The target was a K Homology domain-containing protein from unclassified Candidatus Micrarchaeota, and the sequence used may represent one domain of it.

Target sequence: MRLVALPKKTLNLLAKNNREELREVERAAGVKIKLSEEDAEIEAGADNPGSEWEAEQVLLALEAGFPAKQALKLLKEDYFMEKIDLGQAFRGNESQVTRYKARVIGSEGRAKKKIEEITGAFVAVGDESVAVIGKFEELKDAKEAVIRLLEGAPHANVFHFLERKKKREESA

The starting design was a helical minibinder of 68 residues: DEEELSLILQIIYKMLKKKKPPEEALEIVDKFAENEELKKKAKEILKSYKDNPDIYKKLEKLIEEFSQ

A model of the two together, with the target as the first chain:
Amino acid sequence: MRLVALPKKTLNLLAKNNREELREVERAAGVKIKLSEEDAEIEAGADNPGSEWEAEQVLLALEAGFPAKQALKLLKEDYFMEKIDLGQAFRGNESQVTRYKARVIGSEGRAKKKIEEITGAFVAVGDESVAVIGKFEELKDAKEAVIRLLEGAPHANVFHFLERKKKREESA
Amino acid sequence: DEEELSLILQIIYKMLKKKKPPEEALEIVDKFAENEELKKKAKEILKSYKDNPDIYKKLEKLIEEFSQ
């Protein structure tokens, strides 16, 4: 059994629509999930070692803002997630957090979409985080792009870096 | 770097869950770890726990600790 502390906002979202997303996670991971006011309780049978932890990762991806289709990829052996905590990075300065989130999203979501198109990874911008899901190299490339944008690098420079790096990976 | 170690440990975790041999996990460490210190740490962790029935819980804890 694992207990996962989740924000009330996330628990409320997971409870909506007759728990449709949670039931999908339960089915895909082979676990049972009970929601409380502060926690999700995850339980798997003895025949499924590690399923509780993997389901927790899916729930954390949903918290980070990924749709269920993307979050469920974490149950696959070659998909991973990394999360950049903006609250910690900016010492709780909400106006800076909001500004830097906007850089990652870009005008009409184009920066986020461009990163996803070049790398193949998925990007989600949450309340105080930016998270990426992808295969190992996709994940590293997308995370580096996000970090460069958060550090103030011009968007065009970041995209050219990604495109050059992707070509090098394909040639190797 | 702790975040890269966490990611490498997740790769090892998923390989072990799929019952792949530990030798394949060592090859992944050599391929993806960027420096020798990270390689050494990952290999020591894998060797310390490869026959331990609690390896999943040990890895889960380490992955979470290094993801901060």

The site on the target included a hydrophobic patch of Phe80, Phe136 and Leu139, a loop around Glu77, and the start of a helix bearing Trp53 and Glu54. The binder initially laid its first helix across this surface, with further contacts from its second and fourth helices. All structures and binding outcomes described here were computed rather than measured.

## Design 1: position 56

The change p.Tyr56Phe removed the hydroxyl from a fourth-helix tyrosine that rested against target Pro49. Where it was made, the binder's predicted affinity climbed, and this became the best design so far. Phe56 still met the proline, and binder Glu4 gained a salt bridge to target Lys140. The hydroxyl was apparently dispensable, although the local contacts did not explain the gain.

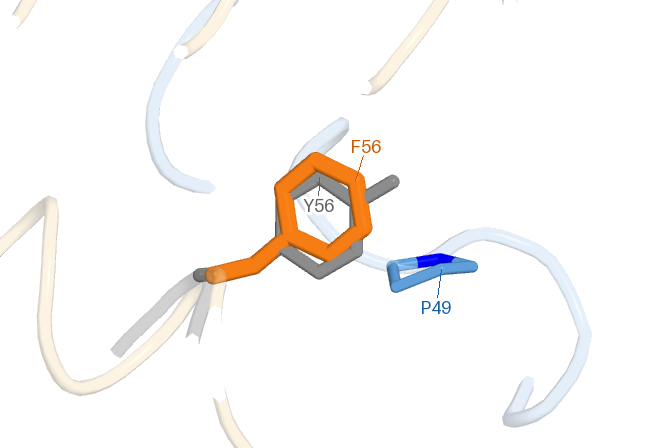
The change p.Tyr56Phe beside target Pro49, with the old side chain in gray, the new one in orange and the target residue in blue. The close-ups each come from a single predicted structure, whose polar contacts are dashed; some don't hold up in repeat predictions, and the text doesn't count them.

## Design 2: positions 7 and 11

In the first helix, p.Leu7Phe was paired with p.Ile11Val. Both original residues touched target Phe80 and Phe136, and Leu7 also reached target Leu139. The pair likely disfavored complex formation and was dropped. Phe7 kept the leucine's partners, but Val11 no longer reached target Phe136, and binder Glu4 lost its salt bridge. Looser packing at position 11 may have contributed, though neither change was isolated.

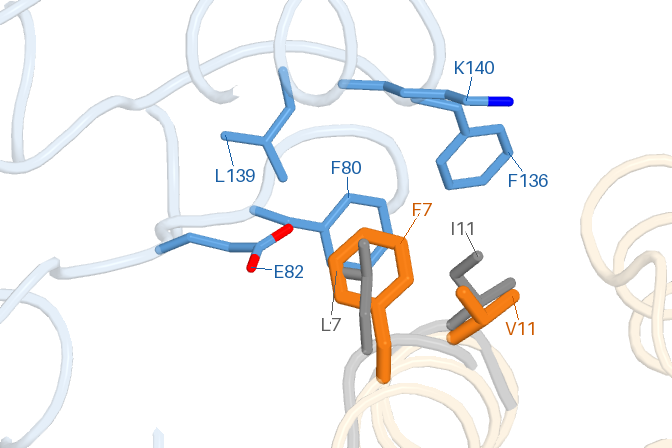
The changes p.Leu7Phe and p.Ile11Val near target Phe80, Phe136 and Leu139.

## Design 3: positions 7 and 11 again

Here p.Leu7Glu and p.Ile11Val altered the same two residues facing the target's hydrophobic patch. Set against the best design so far, the variant was predicted to bind less well. Val11 touched both target phenylalanines this time, but Glu7 left the patch and lay near target Glu82, while binder Glu4 and Glu34 lost their salt bridges to target Lys140. Exchanging nonpolar packing for repulsion between carboxylates was a plausible cause.

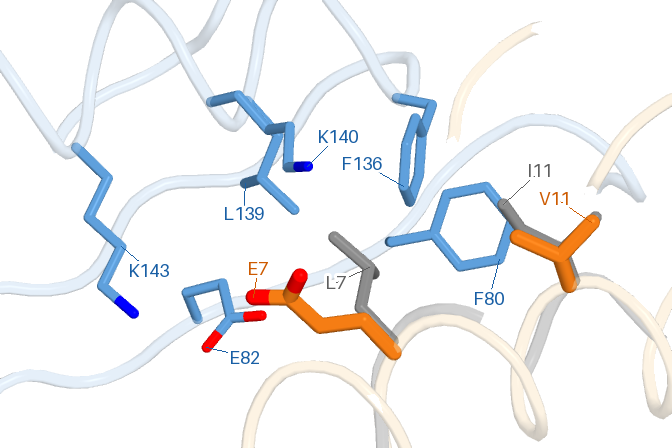
The changes p.Leu7Glu and p.Ile11Val near target Phe80, Glu82, Phe136 and Leu139.

## Design 4: position 4

The change p.Glu4Gln neutralized a residue that formed a salt bridge with target Lys140. The modelled affinity roughly equalled that of the best design so far, and Glu4 was retained. Gln4 only grazed the lysine, suggesting that the ion pair had been worth little, as is common where water competes for the charges.

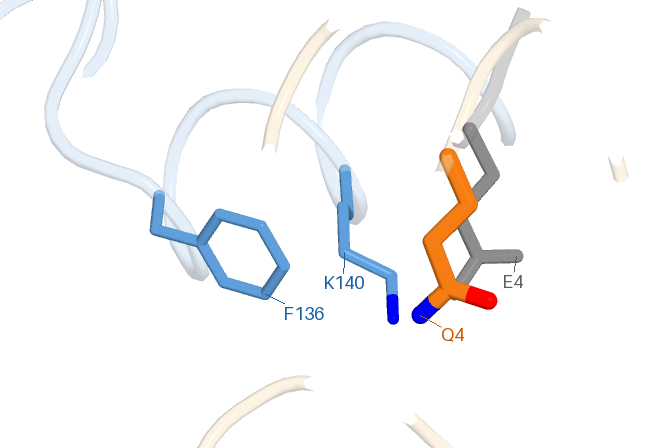
The change p.Glu4Gln near target Phe136 and Lys140.

## Design 5: position 13

The change p.Tyr13Ala removed a ring that lay against target Trp53 and a hydrogen bond to the backbone of target Gly50. Relative to the best design so far, it seemed in the predictions to disfavor complex formation. No reliable bound arrangement emerged, so the new contacts were unknown. A methyl group was probably too small to replace the tyrosine's packing and polar contact.

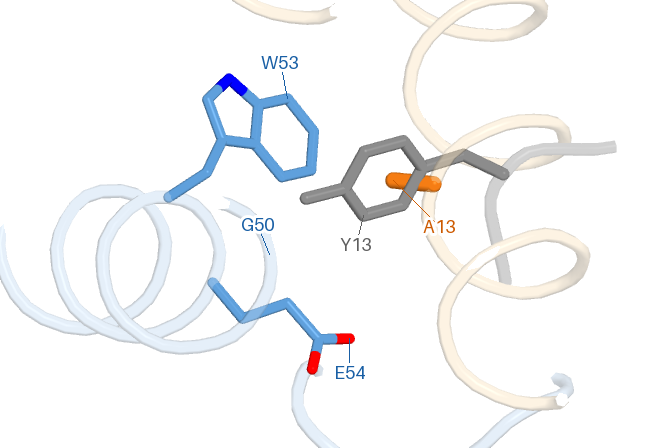
The change p.Tyr13Ala near target Gly50, Trp53 and Glu54.

## Design 6: positions 11 and 56

This design combined p.Ile11Asn with the reversion p.Phe56Tyr. Ile11 had contacted target Phe80 and Phe136, and Phe56 had contacted target Pro49. Where both changes were made, predicted affinity was about preserved, and neither was adopted. Tyr56 stayed on the proline. Asn11 lost target Phe136 but kept Phe80 and formed a hydrogen bond to the target backbone at Glu77, which may have compensated for the missing packing.

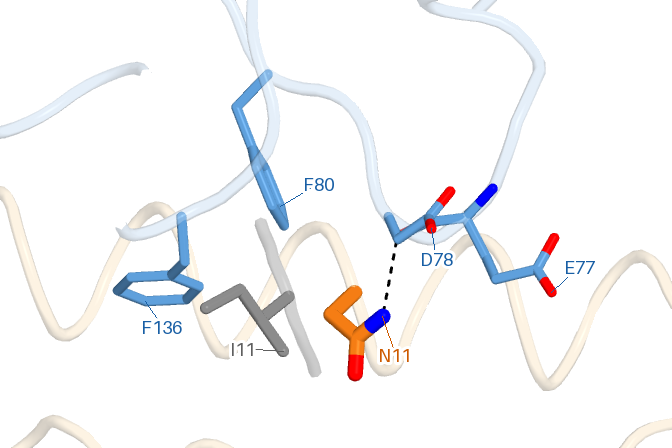
The change p.Ile11Asn near target Glu77, Asp78, Phe80 and Phe136.

## Design 7: positions 52 and 60

The change p.Asn52Ser, at a loop residue with no lasting target contact, accompanied p.Glu60Tyr, at a fourth-helix residue that paired with target Arg2 and touched target Trp53. Together they likely favored complex formation, and both were carried forward in the new best design so far.

Ser52 remained off the interface. Tyr60 gave up the salt bridge and settled against target Gly50 and Trp53, while binder Tyr13 gained a hydrogen bond to target Glu54. A better fit around the tryptophan may have helped, but the gain could not be assigned to either change.

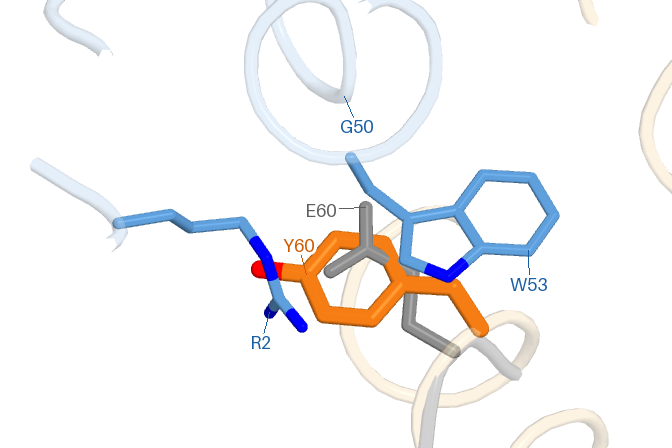
The change p.Glu60Tyr near target Arg2, Gly50 and Trp53.

## Design 8: positions 11 and 22

Next, p.Ile11Val shortened the side chain facing target Phe80 and Phe136, and p.Pro22Lys replaced a second-helix proline that had no steady target partner. When the variant was set against the best design so far, its computed binding was far inferior. It could not be placed on the target with confidence. Reduced packing or an altered second helix could have been responsible.

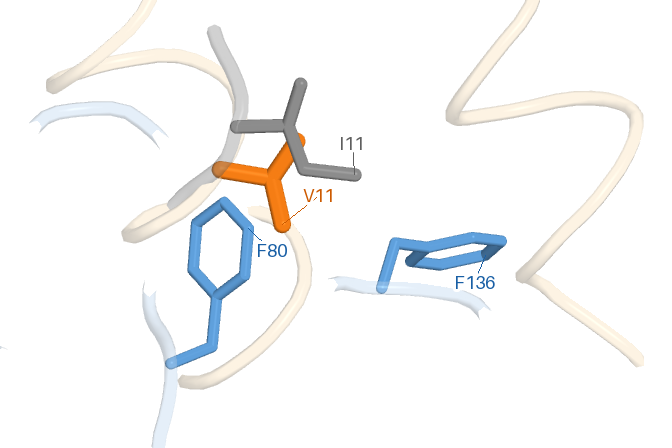
The change p.Ile11Val near target Phe80 and Phe136.

## Design 9: positions 22 and 51

The change p.Pro22Lys was now joined by p.Asp51Gly in the third helix. Neither original residue consistently touched the target. The predicted affinity trailed that of the best design so far by a wide margin, and no dependable complex was obtained. Direct contacts offered no explanation. Removing a proline and adding a glycine both free the backbone, so this combination may have unsettled the binder's shape.

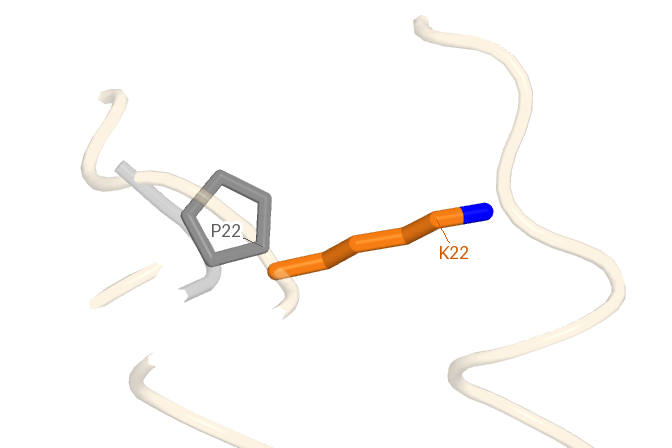
The change p.Pro22Lys, with no target residue near enough to be drawn.

## Design 10: positions 7 and 14

This design combined p.Leu7Glu, facing the hydrophobic patch, with p.Lys14Arg. Lys14 had lain along target Glu77 and Phe80 and formed hydrogen bonds to the target backbone at Leu74, Lys76 and Tyr79. Relative to the best design so far, the pair was predicted to disfavor complex formation strongly. No trustworthy geometry resulted. A carboxylate probably suited the nonpolar patch poorly, and the bulkier arginine may have added to the cost.

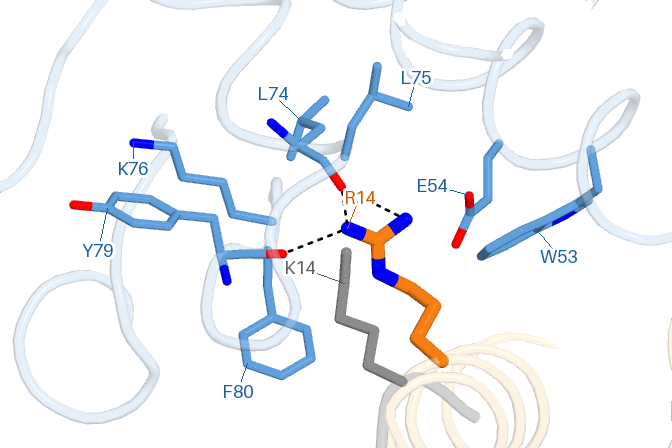
The change p.Lys14Arg near target Leu74, Lys76, Tyr79 and Phe80.

## Design 11: position 3

The change p.Glu3Gly removed a side chain that paired with target Lys143 but also sat near the like-charged target Glu82. With it, the binder's expected affinity was essentially preserved, and Glu3 was kept. Gly3 made no persistent contact. The lost attraction and repulsion may have cancelled, or both may have been weak.

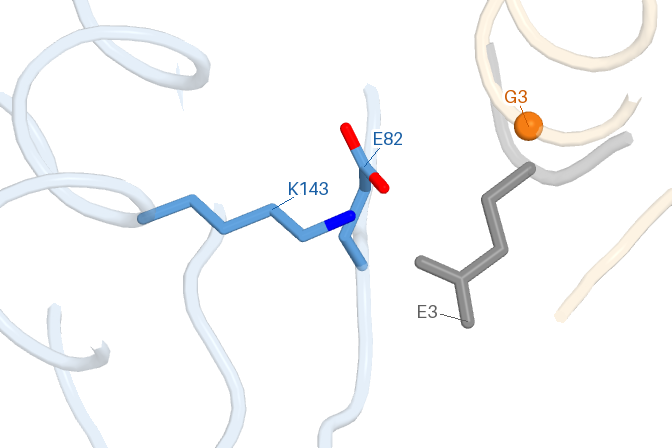
The change p.Glu3Gly near target Glu82 and Lys143.

## Design 12: positions 20, 42 and 60

The changes p.Lys20Tyr, p.Ala42Val and p.Tyr60Gly came together. Lys20, in a loop, had formed a salt bridge with target Glu77, Ala42 had no regular target partner, and Tyr60 had rested on target Gly50 and Trp53. The set likely left complex formation about unaffected and was not adopted. None of the new residues held a target contact, but the binder shifted, and its Gln10 gained a hydrogen bond to the backbone of target Met81. Such new contacts may have offset the losses.

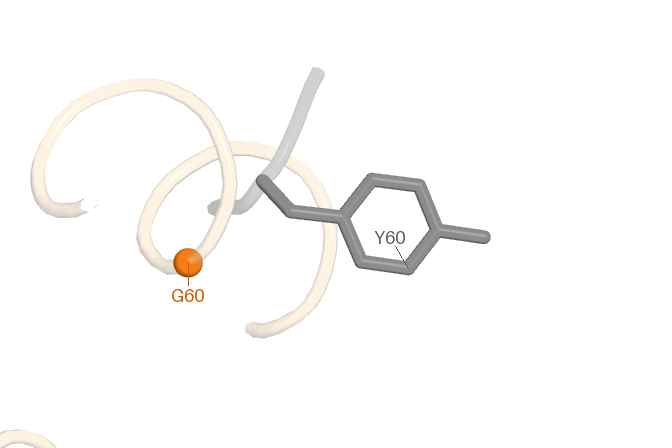
The change p.Tyr60Gly, with the old binder laid onto the new pose and no target residue close enough to be drawn.

## Design 13: positions 20 and 60

Here p.Lys20Arg altered the partner of target Glu77, and p.Tyr60Glu reverted the residue lying on target Gly50 and Trp53. Compared with the best design so far, the variant was practically indistinguishable in modelled binding and was set aside. Arg20 kept the salt bridge, and Glu60 again paired with target Arg2 while touching Trp53. Position 60 thus appeared to accept quite different side chains, at least alongside other changes.

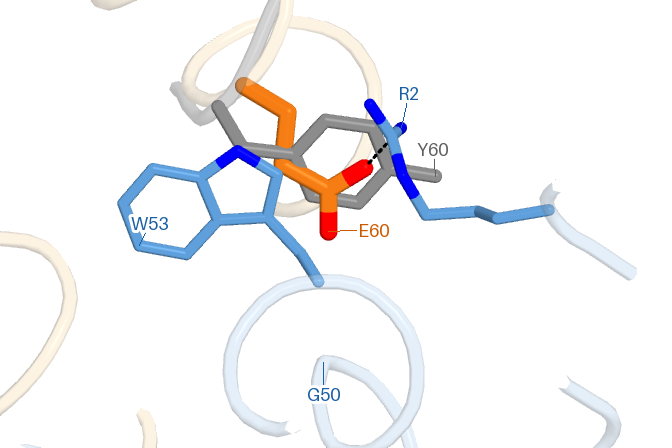
The change p.Tyr60Glu near target Arg2, Gly50 and Trp53.

## Design 14: position 11

The single change p.Ile11Ser put a small polar residue where isoleucine had touched target Phe80 and Phe136. The computed affinity fell far behind that of the best design so far. Ser11 retained only target Phe80. Unlike the earlier asparagine, it gained no backbone hydrogen bond, so the loss of nonpolar packing probably went uncompensated.

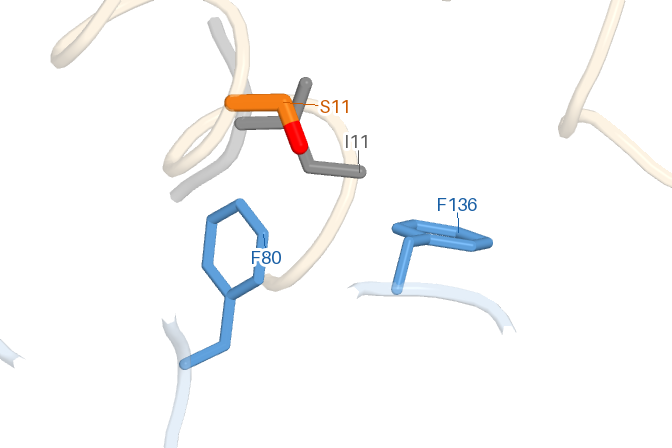
The change p.Ile11Ser near target Phe80 and Phe136.

## Design 15: positions 7 and 20

The changes p.Leu7Met and p.Lys20Tyr replaced the leucine on the target's hydrophobic patch and the lysine paired with target Glu77. Relative to the best design so far, they seemed in the predictions to disfavor complex formation severely. The binder's placement was too uncertain to read contacts. Since Tyr20 had been tolerated in design 12, suspicion fell on the more flexible methionine, although the different accompanying changes left this unresolved.

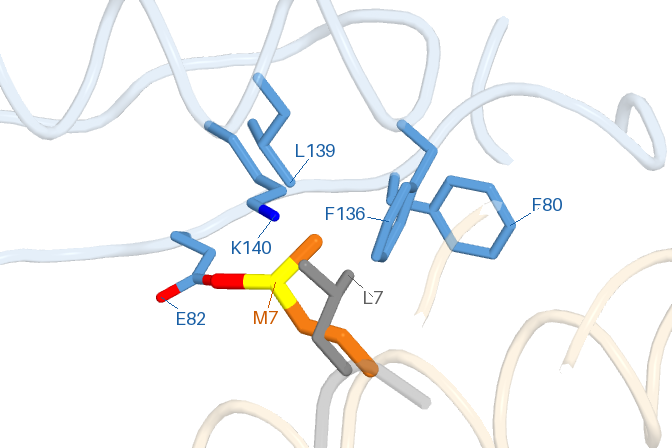
The change p.Leu7Met near target Phe80, Phe136 and Leu139.

## Design 16: positions 14 and 18

The changes p.Lys14Arg and p.Lys18Arg conserved charge at two first-helix lysines. Both had touched target Glu77, and Lys14 had also met target Phe80 and bonded to the nearby backbone. Where both were made, predicted affinity slipped. Arg14 kept the backbone hydrogen bonds but lost its packing against target Glu77, with which Arg18 formed a salt bridge. Charge and hydrogen bonding were apparently not enough, and the slimmer lysine may have fitted this loop better.

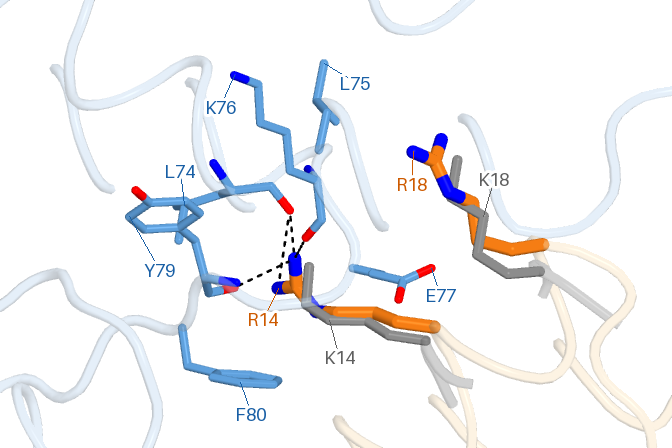
The changes p.Lys14Arg and p.Lys18Arg near target Leu74, Lys76, Glu77, Tyr79 and Phe80.

## Design 17: position 55

The change p.Ile55Leu moved a methyl branch in a fourth-helix residue that had no stable target contact. It likely disfavored complex formation to a large degree, and no convincing bound structure emerged. The existing contacts did not account for this. The shape of isoleucine may have mattered for packing among the binder's own helices.

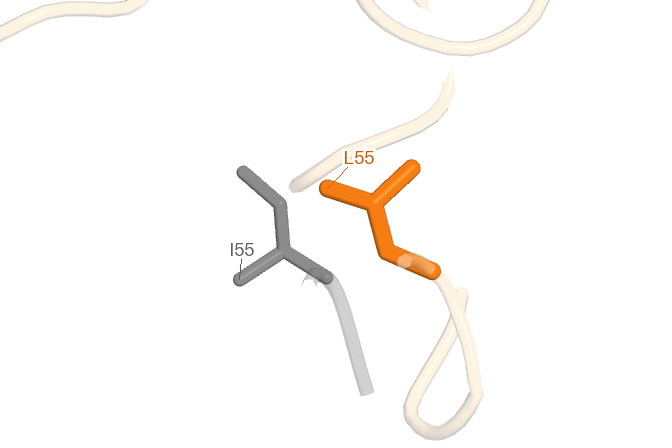
The change p.Ile55Leu, with no target residue near enough to be drawn.

## Design 18: positions 11, 13 and 63

This design combined p.Ile11Trp, p.Tyr13Leu and p.Ile63Leu. Ile11 had touched target Phe80 and Phe136, Tyr13 had engaged target Gly50, Trp53 and Glu54, and Ile63 had rested on the same tryptophan. Set against the best design so far, the variant was inferior in predicted binding. Trp11 kept both phenylalanines and added target Asp78, and Leu63 kept its partner, but Leu13 lost steady contact altogether. That loss was the likeliest cause, in keeping with p.Tyr13Ala.

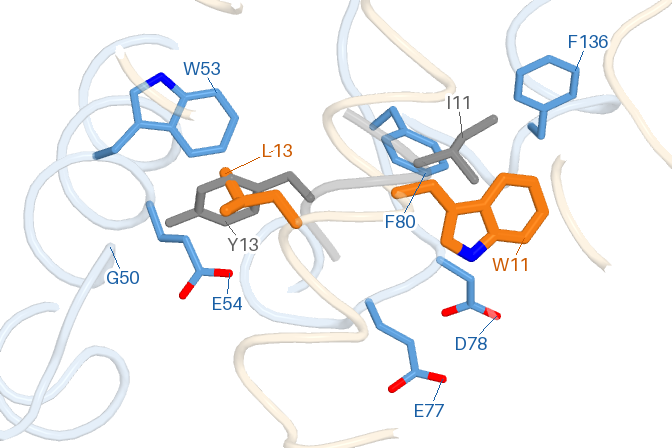
The changes p.Ile11Trp and p.Tyr13Leu near target Gly50, Trp53, Glu54, Asp78, Phe80 and Phe136.

## Design 19: positions 22, 26 and 41

The changes p.Pro22Lys and p.Leu26Ala in the second helix came with p.Lys41Arg in the third. None of the original residues had a lasting target contact. The predicted affinity greatly exceeded that of the best design so far, and all three were kept.

The binder shifted on the target. Lys22 lay against target Gly50 and formed a salt bridge with target Glu54, binder Ala26 and Val29 met target Trp53, and binder Asp30 paired with target Arg2. Arg41 stayed off the interface. In the first helix, Gln10 gained a hydrogen bond to the backbone of target Met81, while Leu7 left target Phe136 and Tyr13 lost its bond to target Gly50.

The smaller Ala26 may have let the second helix approach the tryptophan and bring the lysine within reach of a partner. This would fit the poor showing of p.Pro22Lys in designs 8 and 9, which retained Leu26, but no variant separated the three changes.

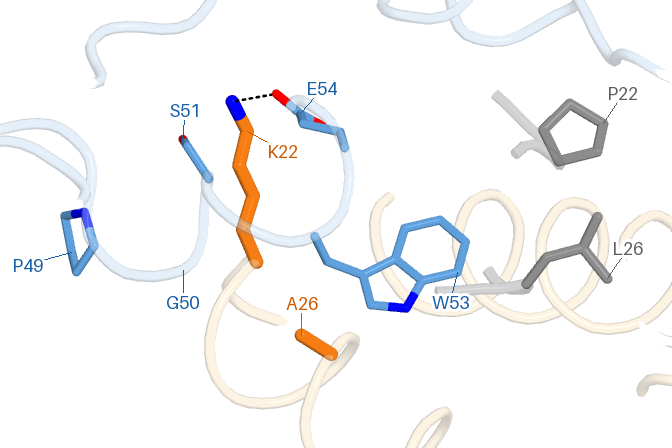
The changes p.Pro22Lys and p.Leu26Ala near target Gly50, Trp53 and Glu54, with the old binder laid onto the new pose.

## The resulting interface

Design 19 was the best overall and was predicted to bind far better than the starting design. It carried p.Pro22Lys, p.Leu26Ala, p.Lys41Arg, p.Asn52Ser, p.Tyr56Phe and p.Glu60Tyr. In its confidently modelled complex, binder Leu46, Tyr49, Ile55 and Phe56 gathered on target Phe136, and binder Tyr60 was no longer among the contacts.

Final sequence: DEEELSLILQIIYKMLKKKKPKEEAAEIVDKFAENEELKKRAKEILKSYKDSPDIFKKLYKLIEEFSQ

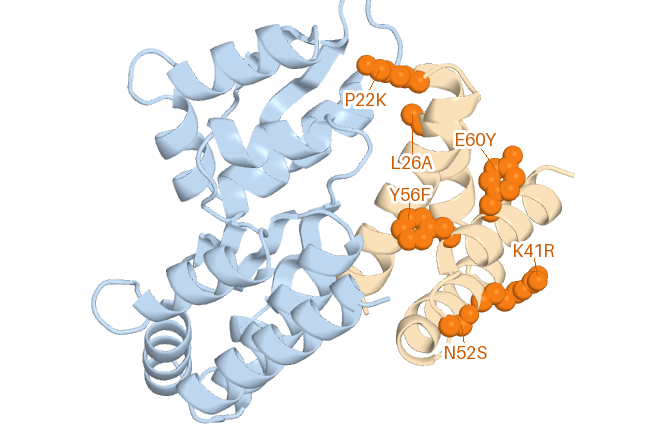
The whole final complex, with the target in pale blue, the binder in pale orange and side chains that differ from the start as orange spheres.

The predictions favored a binder with aliphatic Leu7 and Ile11 on the patch around target Phe80, Tyr13 offering a ring and hydroxyl to target Trp53 and Glu54, and Lys14 bonding to the target backbone around Glu77. They also favored Lys22 together with a small Ala26, facing target Glu54 and Trp53, and supported isoleucine at 55 and phenylalanine at 56. Binder positions 3, 4 and 60 appeared permissive. The predictions argued against serine at 11, leucine at 55 and removal of the ring at 13. On the weaker evidence of combined changes, they also argued against replacing Leu7, shortening Ile11 to valine, placing arginine at 14, or introducing Lys22 while Leu26 remained.